# Reshaping a minibinder against a king cobra phospholipase

The starting design is a 66-residue minibinder with three helices, two of which lie against its target, the acidic phospholipase A2 of Ophiophagus hannah.

Target sequence: NLLQFNYMIQCTIPGSRPFLDYMDYGCYCGTGVAGHPVDELDRCCQTHDLCYSKAEEQPKCSSLLNSPLMKKYSYTCSGGTLTCNDDNDECGAFICNCDRAARICFAGAPYNKENKELDIATRCQ

Starting binder: DLEGVIRFAARIIRRRGAERGESPEQVAEQIRLNIRFYVSQALERAGQSSPQLQAEEEARYLRLVQ

The predicted pose of the binder on its target:
């Protein structure tokens, strides 16, 4: 779920404020749903959005409690190593890997402050 | 941070509710359920679980996203 995703990011990017820094960034980080990603970080967010959509297409993950927002999955973050544990059910494993991949993507992407609070109406068509 | 997570979840739930034609009551219930789950997990992680603290924090975050 999103709280676990927040902890994943904080574990591997110390001092980060995931939802303060990445909310309202580019076309896809936060609320955007259209346009071409404006940079590498925005592409990470687009990929994560698509991963969640793909999870929700699975009948097992379409219920409220099994959705990406709420599904409690099993993960370990230790020494900078992030692992989705083997005791996840199919839905939990899928969502955990969506979040793990996004966290890895964020760590490798430059943060371009000029893309914070981008004008979606003019730039994300 | 728990506040950021809750604000982001509420934004997603409202957007999807609008796309799906859900009533304001359906959207509010989903937000309430998400807040309950996140508060419970955060308190458990902090070793501070109690029914009283759970109810107080739920009410606080519900007001915050109104």
């Amino acid at each position: 779920n999103l709280l676990q995703f927040n902890y994943m990011i904080q574990c591997t990017i110390p001092g980060s404020r995931p939802f303060l820094d990445y909310m309202d960034y580019g076309c896809y980080c936060g609320t955007g749903v259209a346009g071409h990603p404006v940079d590498e970080l925005d592409r990470c967010c687009q990929t994560h959005d698509l991963c969640y959509s793909k999870a929700e297409e699975q009948p097992k993950c379409s219920s409220l409690l099994n959705s990406p927002l709420m599904k409690k999955y099993s993960y370990t973050c230790s020494g900078g190593t992030l692992t989705c544990n083997d005791d996840n059910d199919e839905c939990g494993a899928f969502i955990c890997n969506c979040d793990r991949a996004a966290r890895i993507c964020f760590a490798g992407a430059p943060y371009n402050k000029e893309n914070k609070e981008l004008d979606i109406a003019t730039r994300c068509q | 941070d728990l506040e950021g997570v809750i604000r982001f979840a509420a934004r997603i739930i409202r957007r999807r509710g609008a796309e799906r034609g859900e009533s304001p009551e359906q959207v509010a219930e989903q937000i309430r359920l998400n807040i309950r789950f996140y508060v419970s997990q955060a308190l458990e992680r902090a070793g501070q679980s109690s029914p009283q603290l759970q109810a107080e924090e739920e009410a606080r975050y519900l007001r915050l996203v109104q």

On the binder's first helix, Val5 and Phe8 cover a largely nonpolar patch around target Leu2 and Phe19, while Arg11 and Arg16 form salt bridges with target Asp24 and Glu56, respectively. The second helix runs from target Leu64 and Met70 past the target's amino terminus to its Tyr7.

All structures and binding changes here are computed, and none has been checked by measurement. Each candidate is made from the incumbent, the best design so far, and compared with it.

## Leu2Tyr/Arg45Tyr

Binder Leu2, on the first helix, grazes target Leu3, and Arg45, on the second, rests against target Tyr7. The predicted effect of changing both to tyrosine is a decrease in binding, so the starting design stays.

Each new ring only brushes the old partner. Elsewhere, binder Gln41 loses its hydrogen bond to target Asn1, and binder Leu33 leaves target Met70. The added bulk may disturb the fit without supplying useful packing.

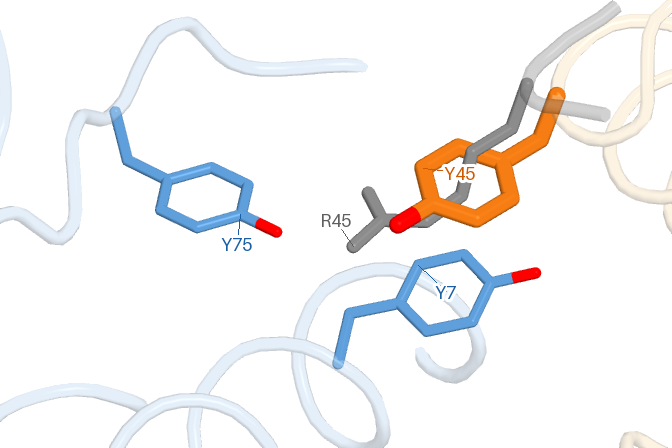
Arg45Tyr near target Tyr7 and Tyr75, with the old side chain in gray, the new one in orange and target residues in blue. The close-ups each come from a single predicted structure, whose polar contacts are dashed; the description keeps to bonds found in a majority of the models.

## Ala55Glu

Binder Ala55 sits on the third helix, with no lasting target contact. Once Ala55Glu is introduced, predicted binding is neither tighter nor weaker, and the mutation is set aside.

Glutamate finds no partner on the target either, which probably explains why the added charge matters so little.

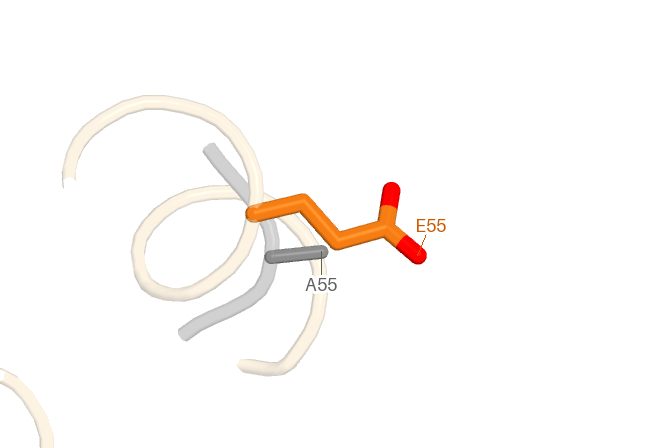
Ala55Glu, with no target residue close enough to draw.

## Arg11Leu/Gln41Arg/Arg45His

Binder Arg11 pairs with target Asp24 and lies against target Met23 and Thr31. Binder Gln41 hydrogen-bonds to target Asn1, and Arg45 meets target Tyr7. In binding the target, this candidate is expected to be far inferior to the incumbent, and it is dropped.

Its placement on the target is too uncertain to describe new contacts. Leucine cannot keep the salt bridge, and arginine may fit poorly at position 41, but the effects cannot be separated.

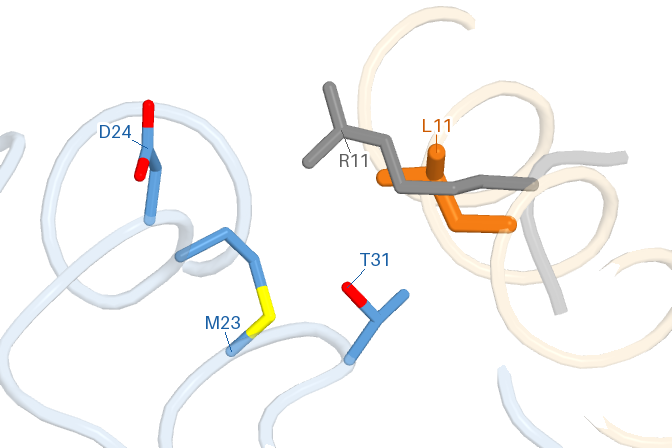
Arg11Leu beside target Met23, Asp24 and Thr31.

## Phe37Ile

Binder Phe37, on the second helix, presses against target Met70. The computed change for Phe37Ile is an increase in binding, and this candidate becomes the incumbent.

Isoleucine keeps that contact. Binder Leu33 now also reaches target Leu65, and binder Gln41 reaches target Lys72. Since the mutation comes alone, the credit belongs to it: a smaller, branched hydrophobic side chain plausibly lets its neighbors settle against the target.

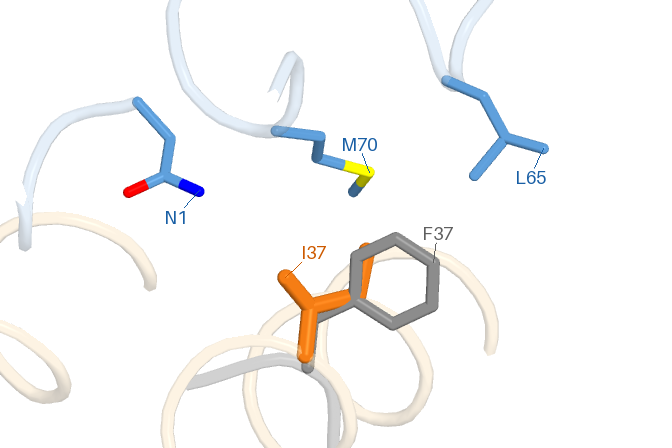
Phe37Ile with target Asn1, Leu65 and Met70.

## Val5Phe/Arg45Tyr

Binder Val5 nestles among target Leu2, Leu3, Asn6 and Phe19, while Arg45 leans on target Tyr7. With both aromatic replacements in place, the design is predicted to become a weaker binder. The incumbent stays.

The new residues keep the same partners, but binder Phe8 loses target Phe19. A phenylalanine at position 5 may crowd its neighbor one helical turn away, although Arg45Tyr could also contribute.

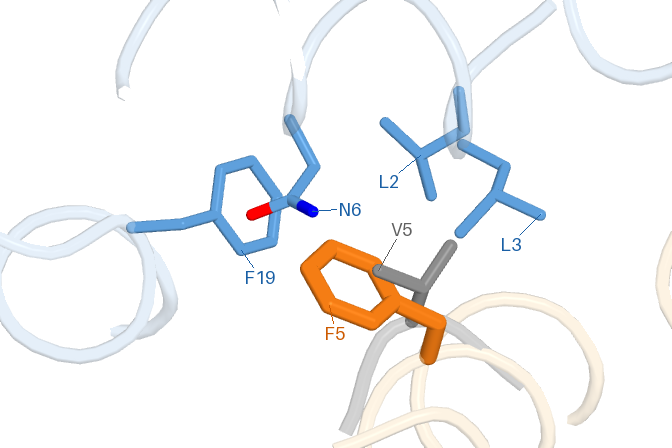
Val5Phe among target Leu2, Leu3, Asn6 and Phe19.

## Asn34Leu/Arg45His

On the binder's second helix, Asn34 touches target Met70 and Arg45 touches target Tyr7. In modelled binding, Asn34Leu/Arg45His makes the design superior to the incumbent, and both mutations are carried forward.

Both contacts persist, and binder Tyr38 gains a hydrogen bond to the backbone of target Leu2. Leucine probably suits the nonpolar methionine better than a polar amide does, though this pair does not isolate its contribution.

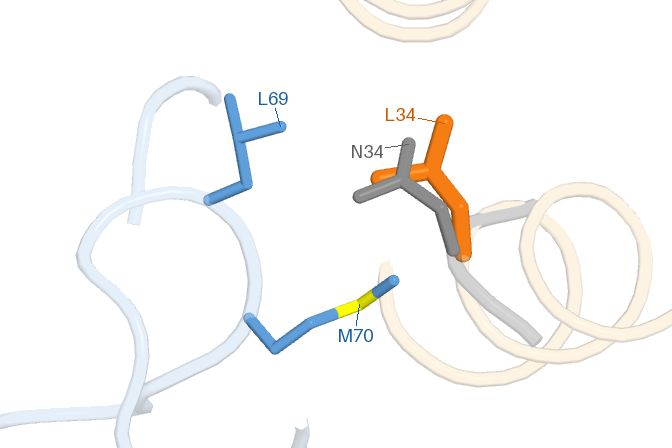
Asn34Leu next to target Leu69 and Met70.

## Leu2Thr/Ala10Val/Gln41Ile

In the incumbent, Leu2 rests on target Leu3, Ala10 has no stable target contact, and Gln41 hydrogen-bonds to target Asn1 while touching target Lys72. The prediction for the three mutations is increased binding, making this the new incumbent.

Binder Ile41 gives up the hydrogen bond and lies against target Leu3, Gln4 and Lys72. Binder Thr2 only skims target Leu3 and Tyr7, and Val10 stays out of the interface. Broader nonpolar packing at position 41 is the most visible explanation, but the other mutations may share the credit.

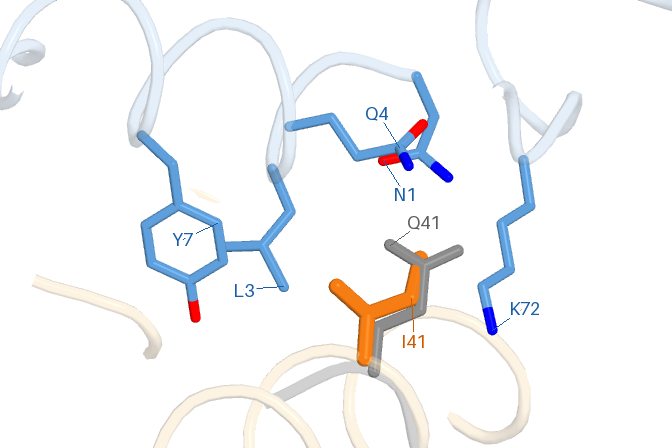
Gln41Ile with target Asn1, Leu3, Gln4, Tyr7 and Lys72.

## Val5Leu/Arg15Val/Ile41Leu

Binder Val5 occupies the patch around target Leu2, Arg15 hydrogen-bonds to the backbone of target Thr31, and Ile41 contacts target Leu3, Gln4 and Lys72. Once all three are replaced, the design is expected to bind more weakly, and it is not kept.

Binder Leu5 retains valine's partners, but Val15 makes no lasting contact and Leu41 loses target Leu3. The missing hydrogen bond and the reduced packing are both plausible costs.

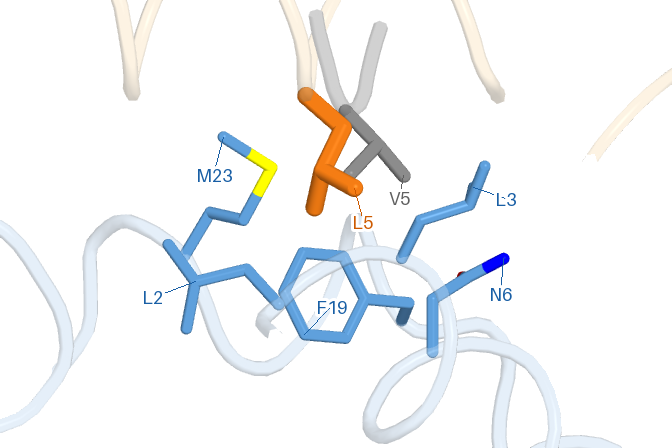
Val5Leu among target Leu2, Leu3, Asn6, Phe19 and Met23.

## Arg11Lys/His45Arg

Binder Arg11 forms a salt bridge with target Asp24, and His45 sits against target Tyr7. For predicted binding, Arg11Lys/His45Arg is on par with the incumbent, which remains in place.

Binder Arg45 still meets target Tyr7, whereas Lys11 keeps the positive charge but has no regular partner. The salt bridge therefore seems to contribute little here, unless the second mutation offsets its loss.

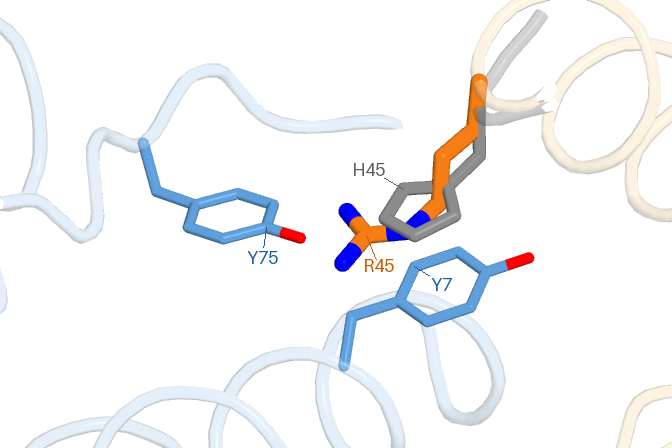
His45Arg near target Tyr7 and Tyr75.

## Leu33Met/His45Arg

Binder Leu33 lies against target Leu64, Leu65 and Met70, with His45 farther along the helix at target Tyr7. The computed change in binding for this pair is essentially none, and neither mutation is adopted.

Both replacements keep the same partners. Flexible, nonpolar methionine can apparently cover this hydrophobic cluster about as well as leucine.

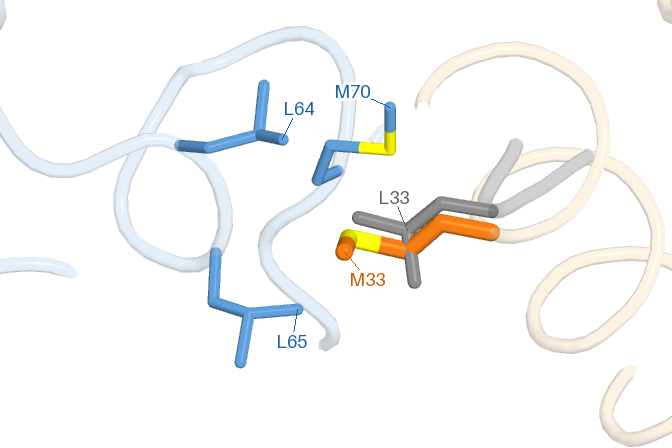
Leu33Met beside target Leu64, Leu65 and Met70.

## His45Glu

Binder His45, which contacts target Tyr7, now changes alone. Once glutamate is introduced, the design is predicted to bind neither more nor less tightly, so histidine stays.

Glutamate also rests on the target's ring. Because histidine, arginine and glutamate all appear in comparable candidates, this contact probably depends little on charge.

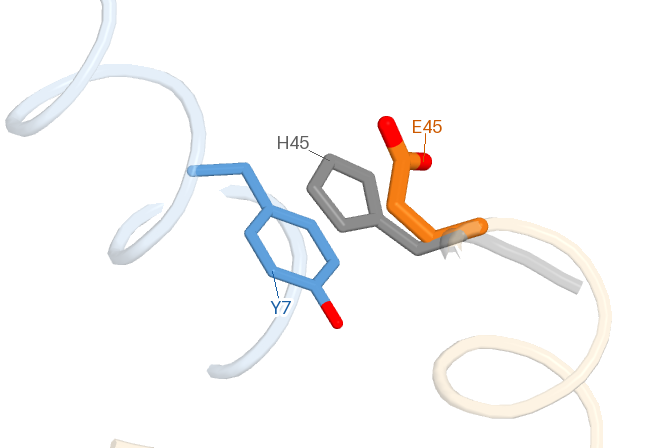
His45Glu next to target Tyr7.

## Phe8Leu/Ile12Leu

On the binder's first helix, Phe8 covers target Leu2, Phe19, Met23 and Gly30, and Ile12 touches target Leu69. Placing leucine at both positions leaves expected binding level with that of the incumbent, which is retained.

Binder Leu8 keeps the ring's partners, and Leu12 adds target Thr31. Binder Ile13 loses target Leu69, while binder Asp1 and Ile41 pick up target Leu20 and Tyr7, respectively. These shifts may balance out, and an aromatic ring seems optional at position 8.

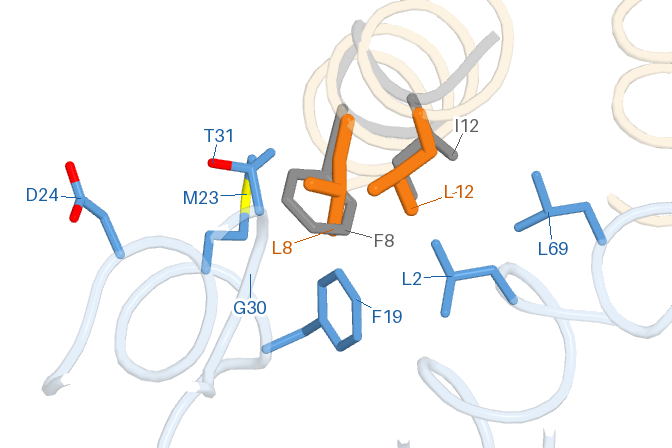
Phe8Leu/Ile12Leu with target Leu2, Phe19, Met23, Asp24, Gly30, Thr31 and Leu69.

## Tyr38Ala/Ala42Gly

Binder Tyr38 lies against target Asn1 and Leu3 and hydrogen-bonds to the backbones of target Leu2 and Leu69. A turn away, Ala42 lightly touches target Leu3 and Tyr7. The modelled result of Tyr38Ala/Ala42Gly is a decrease in binding, and the incumbent holds.

Binder Ala38 retains only a glancing contact with target Leu3, while Gly42 keeps alanine's light contacts. Losing the tyrosine's interactions is a likely cost, and glycine may also destabilize the helix.

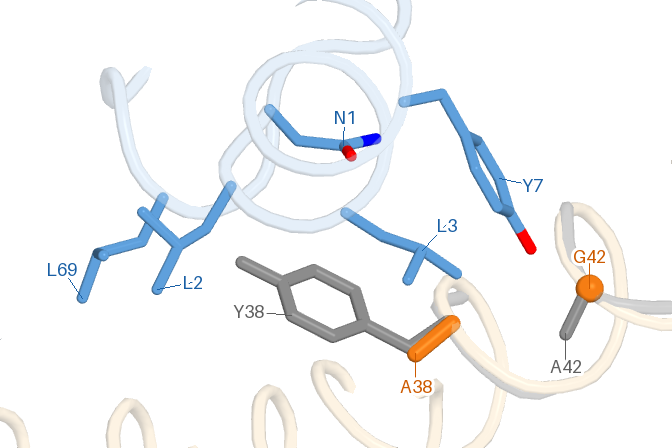
Tyr38Ala/Ala42Gly with target Asn1, Leu2, Leu3, Tyr7 and Leu69.

## Tyr38Phe/His45Arg

This candidate removes the hydroxyl of binder Tyr38, the residue bonded to the backbones of target Leu2 and Leu69, and replaces binder His45 at target Tyr7. With both mutations introduced, computed binding is neither stronger nor weaker. The incumbent is unchanged.

Binder Phe38 lacks the hydrogen bonds but fits against target Asn1, Leu2 and Leu3, and binder Arg45 keeps target Tyr7. Together with the previous candidate, this suggests that the ring matters more than its hydroxyl.

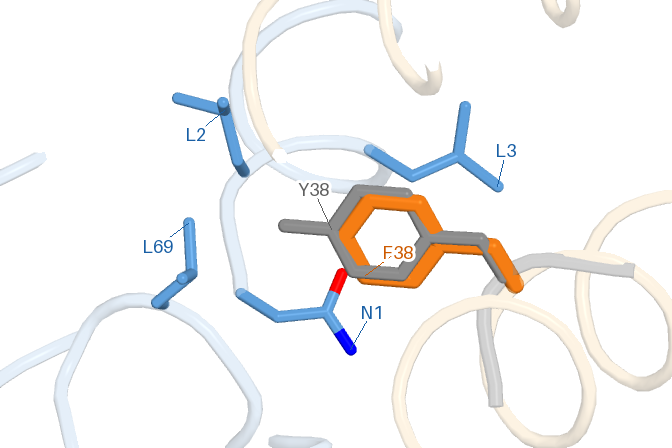
Tyr38Phe among target Asn1, Leu2, Leu3 and Leu69.

## Val5Phe/Ile41Trp

Binder Val5 contacts target Leu2, Leu3, Asn6 and Phe19, and binder Ile41 contacts target Leu3, Gln4 and Lys72. In predicted binding, enlarging both makes the design far inferior to the incumbent, and the pair is discarded.

Binder Trp41 adds target Tyr7 and binder Phe8 adds target Thr31, but Phe5 loses target Leu2. The contacts alone do not explain so large a drop. Two bulky rings may keep the helices from seating well.

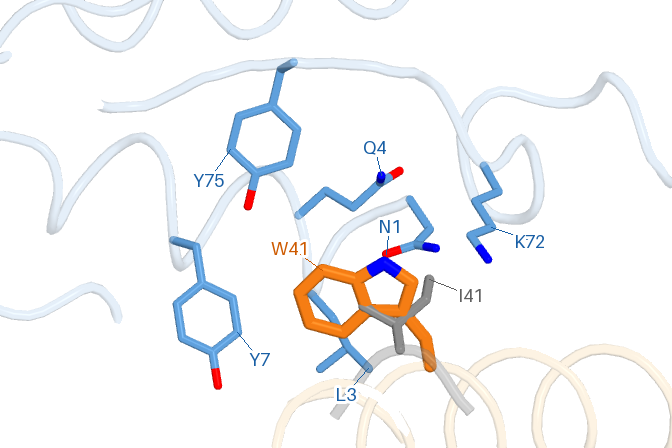
Ile41Trp with target Asn1, Leu3, Gln4, Tyr7, Lys72 and Tyr75.

## Ile12Glu/Arg15Val/Leu34Phe

Binder Ile12 and Leu34 both touch target Leu69, and Leu34 also meets target Met70. Binder Arg15 bonds to the backbone of target Thr31. The predicted change for these mutations is a large decrease in binding, so none is kept.

Binder Glu12 only grazes target Thr31 and Leu69, Val15 loses its hold, and Phe34 keeps just target Met70. Binder Leu33 and Ile37 both lose that methionine, and Leu33 also leaves target Leu64. A charge and a large ring beside this hydrophobic patch probably disrupt its packing, with the lost hydrogen bond a possible further cost.

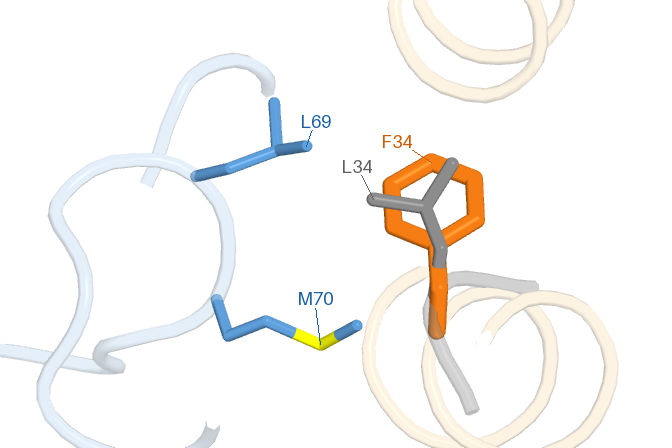
Leu34Phe beside target Leu69 and Met70.

## The final design

The best design overall is the incumbent established by Leu2Thr/Ala10Val/Gln41Ile, which also carries Phe37Ile and Asn34Leu/Arg45His. It is predicted to bind far better than the starting design, and its interface is modelled with confidence.

Final binder: DTEGVIRFAVRIIRRRGAERGESPEQVAEQIRLLIRIYVSIALEHAGQSSPQLQAEEEARYLRLVQ

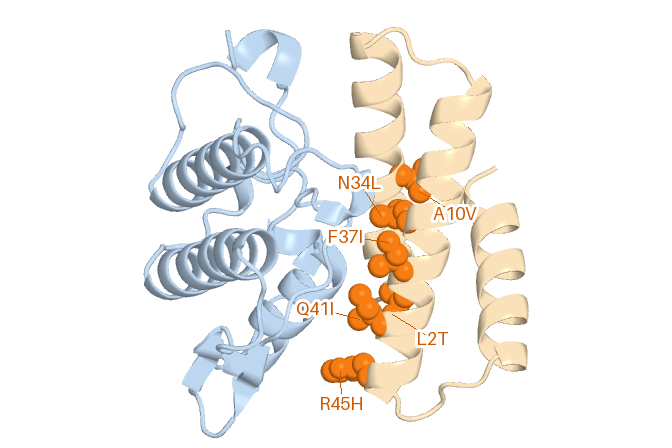
The final complex, with the target in pale blue, the binder in pale orange and side chains that differ from the start as orange spheres.

## What this target wants from a binder

The predictions favor medium-sized hydrophobic side chains along the binder's second helix: leucine or methionine at 33, leucine at 34 and isoleucine at 37 around target Met70, and isoleucine at 41 against target Leu3, Gln4 and Lys72. Position 38 appears to need a ring, with either tyrosine or phenylalanine serving. Among the gains, only Phe37Ile is isolated.

On the first helix, they favor compact valine at 5 and nonpolar residues at 8 and 12, where leucine is tolerated. Binder Arg15 seems worth keeping for its bond to the backbone of target Thr31. The salt bridge from binder Arg11 looks dispensable, while those from binder Arg16 and Glu44 to target Glu56 and Lys72 remain untested. Binder position 45 accepts histidine, arginine or glutamate.

The predictions disfavor candidates that enlarge position 5, put tryptophan or arginine at 41 or tyrosine at 45, strip the ring from 38, or bring charge at 12 and extra bulk at 34 toward target Leu69. Each of these warnings rests on combined mutations, so it is less certain for any one residue.